Tuning a minibinder against the dethiobiotin synthetase BioD

The target is the ATP-dependent dethiobiotin synthetase BioD from Pseudomonadota: MSNGYFITGTDTGVGKTVSAAALIRLLVAQGKRVAGLKPIASGYEMTPEGLQNEDVQALMAASNVVLDERRVNRYGFEPAIAPHIAASMNQVRIDADAIYRDLCFAQKLADLVVVEGVGGWLVPLSQPFAGREPLSIESLAQRLALPVVLVVGLRLGCLNHALLTAAAIRGSGLPLAGWVANHIDPDFSCCAENLQTLEAMIGAPKLFELPYEPQSPYTVRATKCDPSWLSPDCA

The starting design is a minibinder of 72 residues: MIRVTEIDDDDDNLRVFEIEFTVKDDDGNELPVTIIIQIERESDGSIRILASIRVFKNGIYKTYRLEITIPR

Folding the sequences together gives this model.
Amino acid sequence: MSNGYFITGTDTGVGKTVSAAALIRLLVAQGKRVAGLKPIASGYEMTPEGLQNEDVQALMAASNVVLDERRVNRYGFEPAIAPHIAASMNQVRIDADAIYRDLCFAQKLADLVVVEGVGGWLVPLSQPFAGREPLSIESLAQRLALPVVLVVGLRLGCLNHALLTAAAIRGSGLPLAGWVANHIDPDFSCCAENLQTLEAMIGAPKLFELPYEPQSPYTVRATKCDPSWLSPDCA
Amino acid sequence: MIRVTEIDDDDDNLRVFEIEFTVKDDDGNELPVTIIIQIERESDGSIRILASIRVFKNGIYKTYRLEITIPR
């Protein structure tokens, strides 16, 4: 039985956060105590409440376990650029062990912890020339040792990206617990046929779908949910 | 009955308490209540208290939050 999931995506912009928030809400509706974490985030913006990241706020709002925001998001950067570059510009080294301790703390308060990555799977988190073992989303996920949920943004090219990412996740030794179909392009031709292909070829169950919802993306409700997967206490 | 548990303190600057009890509503139904109090000493010597209250009623979890900073 898993006490958490690591959320990754086939690319930037495929809806990892909206999918993670929807998963959290499904688990909360099952009577679970759930915390969402986004340890690494870029693109912080000034709001009336101060400097905030929209993804971090969406995960906190979906969660029914309350954590200090600094434990939800340990590494937050203002520029919307590659995380290892943003970290270097701020003279910060992203520490996977610190993120692991945040996960462990959340797990003491929650039945399930959903951890959202940044970008895709093979994303660097440290400078490659630093003389240490390089850090990536893959190696962070391996450190956290959570089963992986892959978010697939349904658009032209998604088959290749989904299959390559799924293969890389399995090659890392982590279980691919399932995937989420996110309808991000209302004009995507032959979407049903592409969905059938993904269901046949990813090698993991489709957990749910998200309909196209540009007006209220962070509160979109999951559809076509796999009922056997969304009952983790049954194991 | 009220149960108070201190949750693991593998951070010397952080203490976490879980307080569990039930109350009765006007219809006599027992409502479970969980309060979690997180008390952290900051590097500047201030104390930050984050409290949350979770109540389950009518199939819905409601969580309420309070944050207080006590300056050095």
């Amino acid at each position: 039985m898993s006490n958490g999931y690591f959320i990754t995506g086939t690319d930037t912009g495929v809806g990892k956060t909206v999918s993670a928030a929807a998963l959290i809400r499904l688990l909360v509706a099952q009577g679970k105590r759930v915390a969402g974490l986004k340890p690494i985030a870029s693109g912080y913006e000034m709001t009336p409440e101060g400097l905030q990241n929209e993804d971090v706020q969406a995960l906190m709002a979906a969660s029914n376990v309350v954590l200090d925001e600094r434990r939800v998001n340990r590494y937050g950067f203002e520029p919307a650029i590659a995380p290892h570059i943003a970290a270097s510009m701020n003279q910060v080294r992203i520490d996977a062990d610190a993120i692991y301790r945040d996960l462990c703390f959340a797990q003491k308060l929650a039945d399930l912890v959903v951890v959202e990555g940044v970008g895709g799977w093979l994303v660097p988190l440290s400078q490659p020339f630093a003389g240490r073992e390089p850090l990536s989303i893959e190696s962070l996920a391996q450190r956290l040792a959570l089963p992986v949920v892959l978010v697939v943004g349904l658009r032209l090219g998604c088959l290749n990206h989904a299959l390559l990412t799924a293969a890389a996740i399995r090659g890392s030794g982590l279980p691919l617990a399932g995937w989420v179909a996110n309808h991000i392009d209302p004009d995507f031709s032959c979407c049903a046929e592409n969905l059938q292909t993904l269901e046949a070829m990813i090698g993991a169950p489709k957990l749910f779908e998200l309909p196209y919802e540009p007006q209220s993306p962070y509160t979109v409700r999951a559809t076509k949910c796999d009922p056997s997967w969304l009952s983790p206490d049954c194991a | 009955m009220i149960r108070v548990t201190e949750i693991d303190d593998d951070d010397d600057n952080l203490r976490v308490f879980e307080i569990e009890f039930t109350v009765k509503d006007d219809d006599g139904n027992e409502l479970p209540v969980t309060i979690i109090i997180q008390i952290e000493r900051e590097s500047d010597g201030s104390i930050r208290i984050l409290a949350s209250i979770r109540v389950f009623k009518n199939g819905i979890y409601k969580t309420y939050r309070l944050e207080i900073t006590i300056p050095r």

The site centres on a target loop that carries Asn64, Val66, Leu67 and the acidic Asp68. Around it lie the target's basic Arg33, Arg70 and Arg71, the region near Gly31, and a helical patch made of Phe105, Lys108 and Leu109. The binder meets this surface mainly with its strands. Its Leu14 and Val16 rest against target Phe105, its Leu50, Ser52 and Arg65 gather around target Val66, and its Gln38 and Thr63 hydrogen-bond to the backbone of the central loop. All structures here are generated by a model, and all effects on binding are predicted from them rather than measured. Each round modifies the best design so far, the incumbent, and is judged against it.

The first round tries Arg65→Glu in the binder's fifth strand, and the result is a predicted loss. The arginine lies against target Val66, whereas the glutamate variant cannot be placed reliably on the target. A shorter, oppositely charged side chain may suit this spot poorly, but there are no dependable new contacts to inspect. Arg65 stays.

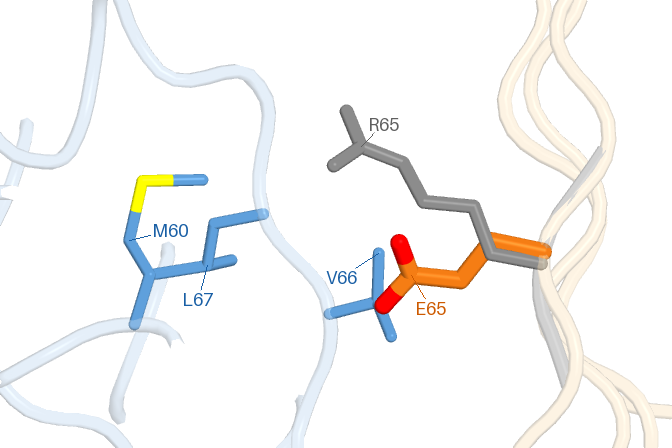
Arg65→Glu is overlaid on the earlier design's pose, with the old side chain in gray, the new one in orange, and target Met60, Val66 and Leu67 in blue. Dashes in these pictures mark polar contacts in a single prediction; the text follows the consensus of the predictions, so the two can differ.

Glu40→Tyr, in the third strand, gives a large predicted gain. The glutamate sits close to target Asp68, acid against acid, while the tyrosine packs against that same residue. The likely benefit is that a repulsion gives way to a neutral ring with a broad contact surface. Elsewhere, binder Ile60 and Thr63 settle against target Ala29 and Asn64, respectively, and binder Asp11 loses its salt bridge to target Arg71. This variant becomes the incumbent.

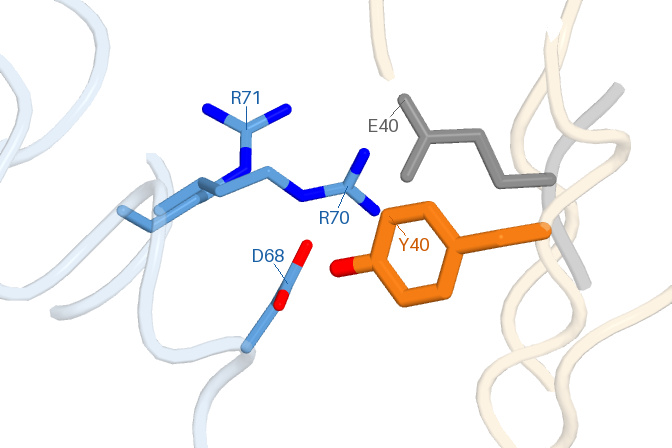
Glu40→Tyr is shown with target Asp68, Arg70 and Arg71.

With Tyr61→Val in the fifth strand, predicted affinity falls. The tyrosine spans target Gly31 and Arg33, but valine reaches only Gly31, and the neighbouring binder Ile60 comes off target Ala29. A small branched side chain seems unable to cover what the ring covers, so Tyr61 is kept.

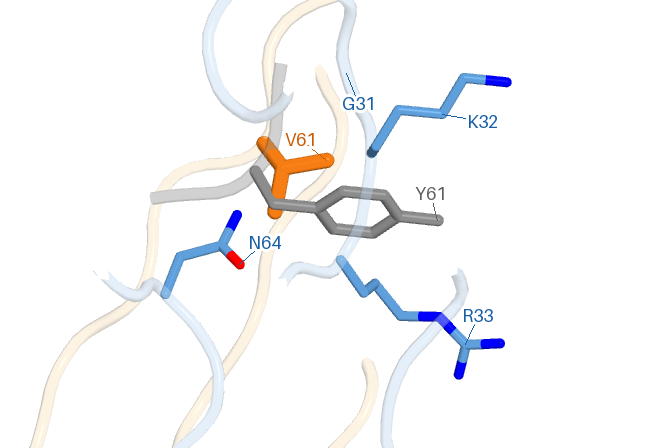
Tyr61→Val is shown beside target Gly31, Lys32, Arg33 and Asn64.

The next round combines a loop substitution with one in the fifth strand, Asp9→Ser/Ile60→Asp, and the predicted effect is neutral. Serine keeps the contact that Asp9 makes with target Phe105 but gives up the salt bridge to target Arg71. Aspartate at binder position 60 leaves target Ala29 and finds no lasting partner. Meanwhile, target Arg33 gains a salt bridge from binder Glu18 and loses its packing with binder Tyr61. These changes may offset one another, and neither substitution is carried forward.

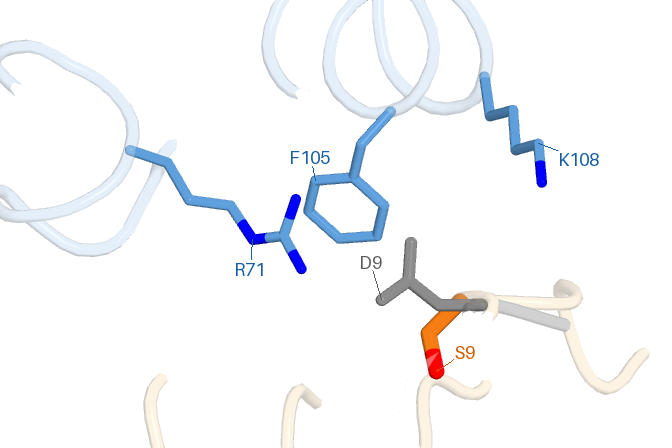
Asp9→Ser is shown with target Arg71, Phe105 and Lys108.

Asp8→Arg, in the same binder loop, leaves predicted affinity about where it was. Either residue makes a backbone hydrogen bond to target Lys108, which probably explains why even a charge reversal is tolerated. Binder Tyr61 picks up a contact with target Lys32 to no evident benefit, and the incumbent stands.

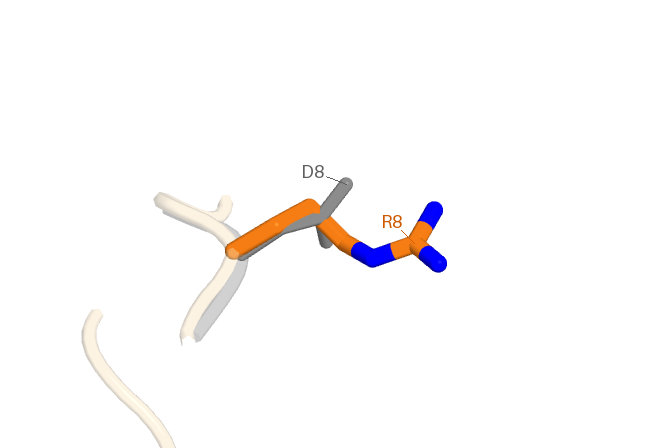
Asp8→Arg is shown with no target residue near enough to draw.

For Asp9→Tyr/Tyr40→Arg, the predicted effect is strongly negative. In the incumbent, Asp9 engages target Arg71 and Phe105, and Tyr40 lies against target Asp68. The variant has no trustworthy binding geometry. An arginine near an aspartate looks attractive on paper, but losing the ring at position 40, adding bulk at position 9, or both could outweigh that. The round cannot separate these possibilities, and the pair is dropped.

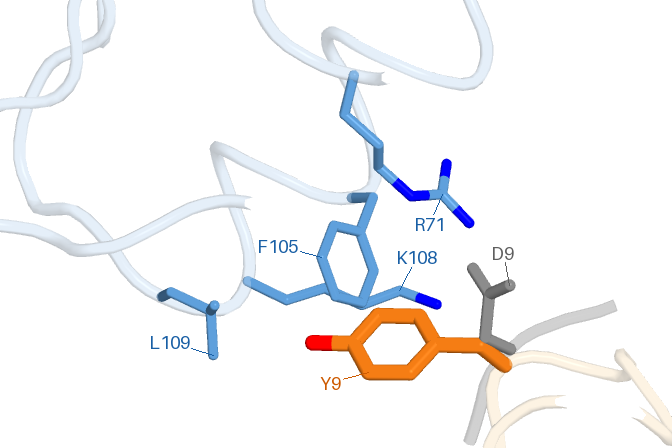
Asp9→Tyr is overlaid on the earlier design's pose, near target Arg71, Phe105, Lys108 and Leu109.

Asp9→Ala/Arg54→Asn is expected to enhance affinity. Alanine still touches target Phe105, and the salt bridge to target Arg71 passes from binder Asp9 to Asp11. In the fourth strand, Arg54 presses against the similarly charged target Arg33, whereas asparagine only grazes target Asn64. Binder Glu18 now pairs with that target arginine, although binder Glu42 comes close to the like charge of target Asp68. Relief of repulsion between the arginines is a plausible explanation, but neither substitution is tested alone. Both enter the incumbent.

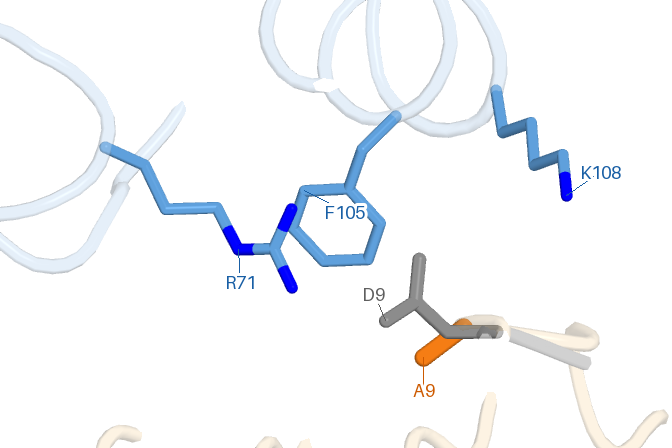
Asp9→Ala is shown with target Arg71, Phe105 and Lys108.

Ala51→Ile, in the fourth strand, brings essentially no predicted change. Neither side chain makes a persistent contact with the target, so the extra hydrophobic bulk apparently adds nothing to the interface. Ala51 remains.

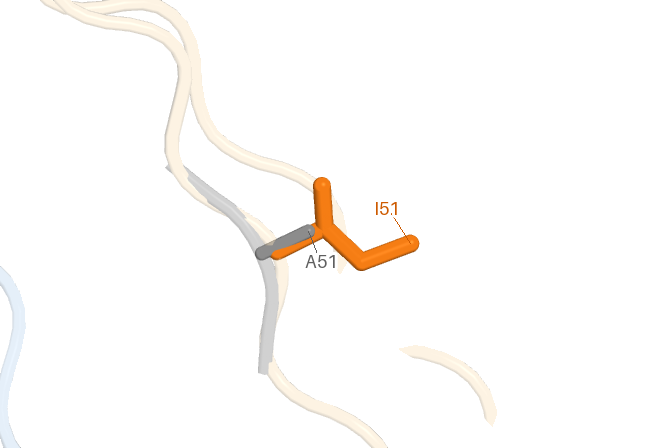
Ala51→Ile is shown with no target residue within drawing range.

With Ile36→Val in the third strand, predicted affinity holds level. Both residues pack against target Leu109, suggesting that this hydrophobic contact can spare a carbon. Binder Asn54 gains a hydrogen bond to the backbone of target Asn64 without shifting the outcome, and the incumbent keeps its isoleucine.

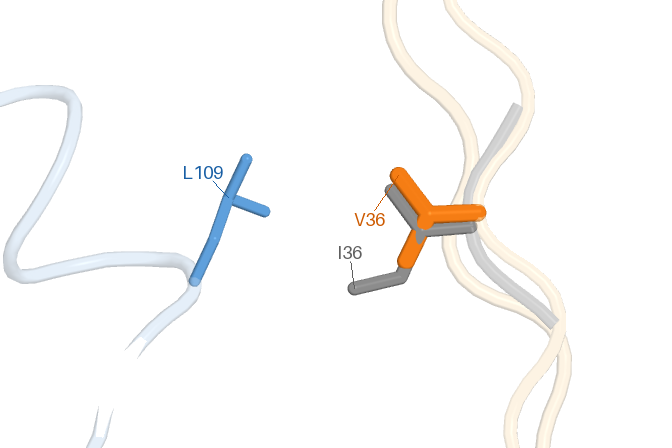
Ile36→Val is shown next to target Leu109.

Ile60→Lys produces a predicted gain. The isoleucine rests on target Ala29, while the lysine only brushes target Val28 and Gly31. A flexible, charged side chain may be more comfortable at the rim of the interface, but the contacts do not really explain the result. Lys60 is carried forward.

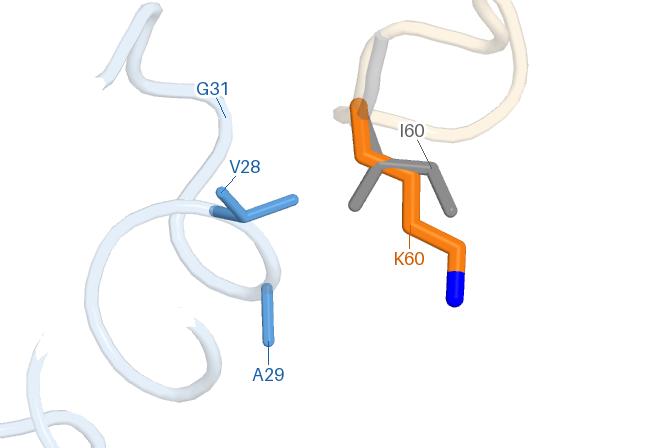
Ile60→Lys is shown with target Val28, Ala29 and Gly31.

Back in the binder's loop, Asp8→Ala is expected to reduce affinity. Alanine touches target Phe105, but the backbone hydrogen bond to target Lys108 disappears and the neighbouring contacts change. Binder Ile7 shifts from target Lys108 to Leu109, binder Ala9 leaves target Phe105, and binder Asp11 loses target Arg71. Since arginine is tolerated here in an earlier incumbent, the negative charge is unlikely to be the point. More probably, aspartate and arginine both support a loop arrangement that alanine does not. Asp8 is retained.

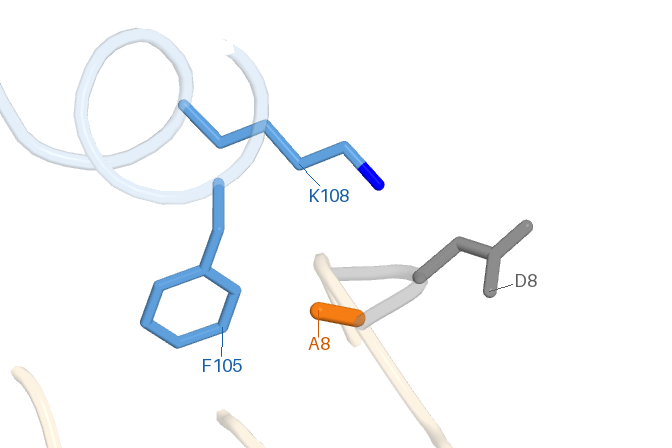
Asp8→Ala is shown beside target Phe105 and Lys108.

The predicted effect of Arg65→Lys is negative. In this incumbent the arginine lies against target Val66 and hydrogen-bonds to the backbone of target Ser63, and lysine does both as well. The differences appear nearby, where binder Leu50 gains contact with target Val66 and binder Thr63 loses its hydrogen bond to the backbone of target Asn64. That lost bond may account for the result. Positive charge alone does not seem sufficient at position 65, and the arginine stays.

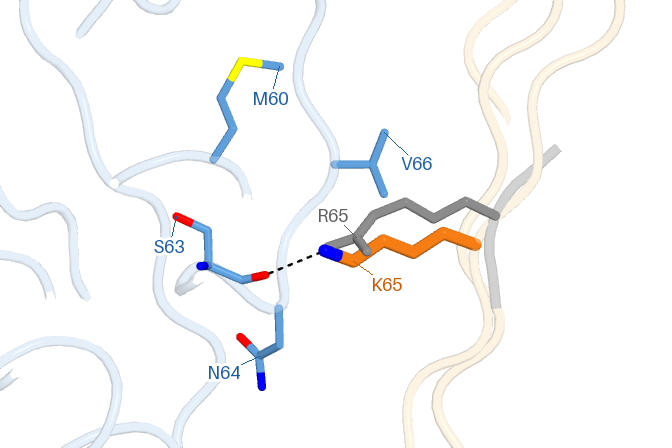
Arg65→Lys is shown with target Met60, Ser63, Asn64 and Val66.

Gln38→Phe/Arg65→Lys leads to a large predicted loss. The variant cannot be positioned with any certainty, so its contacts are unknown. In the incumbent, Gln38 reaches from the third strand to hydrogen-bond with the backbone of target Val66, which a phenylalanine side chain cannot do. Lysine alone gives a smaller predicted loss on the same incumbent, suggesting that phenylalanine adds a cost of its own. Neither is kept.

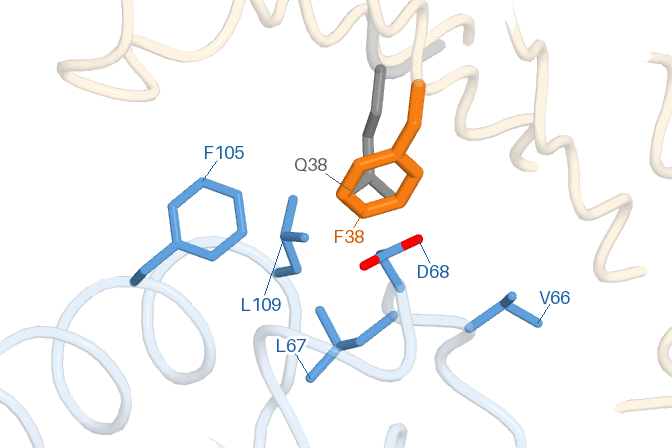
Gln38→Phe is shown among target Val66, Leu67, Asp68, Phe105 and Leu109.

Arg48→His, in the fourth strand, is expected to leave affinity much the same. The arginine forms a salt bridge with target Asp68 but also sits near the positive charge of target Arg70, whereas histidine only skims the two. Binder Glu42 also loses its close approach to target Asp68. The lost attraction and the eased repulsions may roughly cancel, and Arg48 stays in the incumbent.

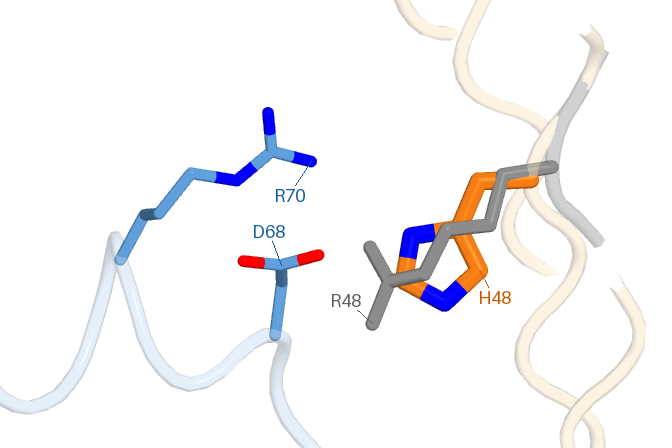
Arg48→His is shown with target Asp68 and Arg70.

With Glu42→Arg/Phe56→Glu, in the third and fourth strands, predicted affinity falls steeply. Glu42 forms a salt bridge with target Arg70, albeit near target Asp68, and arginine turns that bridge into a meeting of positive charges. Phe56 lightly touches target Gly31, while its replacement has no steady partner. Binder Arg65 gains a hydrogen bond to the backbone of target Met60, and binder Arg48 no longer crowds target Arg70, but these changes do not compensate. The charge reversal is the more obvious suspect, though it is not isolated, and the incumbent is unchanged.

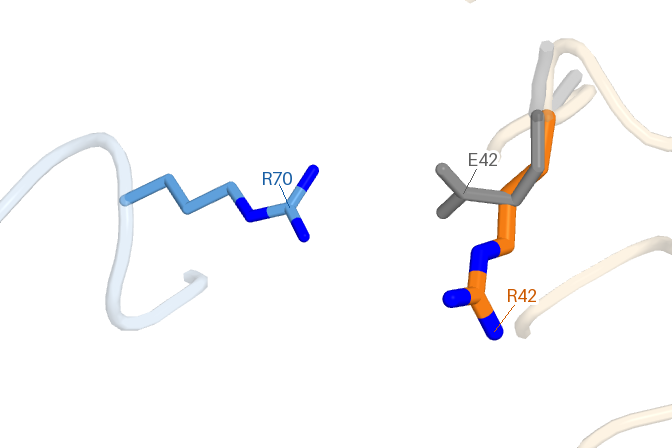
Glu42→Arg is shown next to target Arg70.

Thr34→Ile/Arg48→Tyr is the next pair, and predicted affinity rises. In the third strand, Thr34 has no lasting contact with the target, while isoleucine lies against target Arg33. Tyrosine at binder position 48 gives up both the salt bridge to target Asp68 and the repulsion with target Arg70, touching each only lightly. Binder Leu50 gains packing against target Val66 and Leu67, and binder Glu42 no longer crowds target Asp68. Binder Tyr61 trades its contact with target Gly31 for a backbone hydrogen bond to target Asn64, and binder Arg65 loses its bond to target Ser63. The added packing and reduced repulsion could both contribute, so neither substitution can take the credit alone. Both are kept.

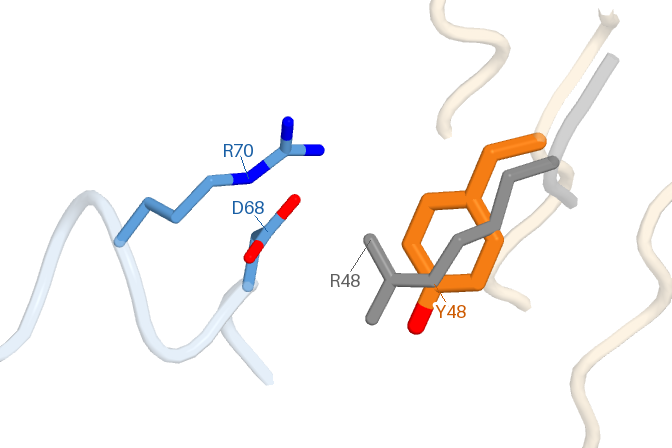
Arg48→Tyr is shown with target Asp68 and Arg70.

This last incumbent is the best design overall. It carries Asp9→Ala/Thr34→Ile/Glu40→Tyr/Arg48→Tyr/Arg54→Asn/Ile60→Lys and shows a large predicted gain over the start, with a confidently modelled interface. Its sequence is: MIRVTEIDADDDNLRVFEIEFTVKDDDGNELPVIIIIQIYRESDGSIYILASINVFKNGKYKTYRLEITIPR

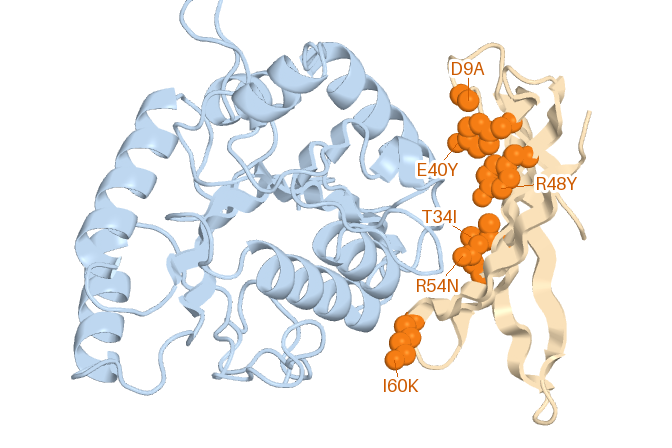
The whole final complex is shown with the target in pale blue, the binder in pale orange, and the side chains that differ from the start as orange spheres.

The predictions favor a binder that meets the target's central loop with both packing and hydrogen bonds. Binder Leu50 supplies a hydrophobic side chain across target Val66, Leu67 and Asp68, and the polar Gln38 and Thr63 of the binder hold the loop's backbone. At binder position 65, arginine is preferred to lysine or glutamate. The clearest single predicted gain comes from a neutral ring in place of an acid at binder position 40, against target Asp68. Acids appear better placed at binder positions 42 and 11, where they pair with target Arg70 and Arg71.

Over the target's Phe105, Lys108 and Leu109, the favored design presents aliphatic side chains at binder positions 7, 14, 16 and 36, a small residue at 9, and a residue at 8 that preserves the backbone hydrogen bond, as aspartate and arginine do. Beside target Arg33, tyrosine is preferred to valine at binder position 61, and lysine does well next door at 60. Binder Ile34, Tyr48 and Asn54 are favored too, though each is tested only within a pair. The predictions argue against placing like charges opposite target Asp68, Arg70 or Arg33, against shrinking the ring at binder position 61, and against substitutions that cost the hydrogen bonds made from binder positions 8, 38 and 63.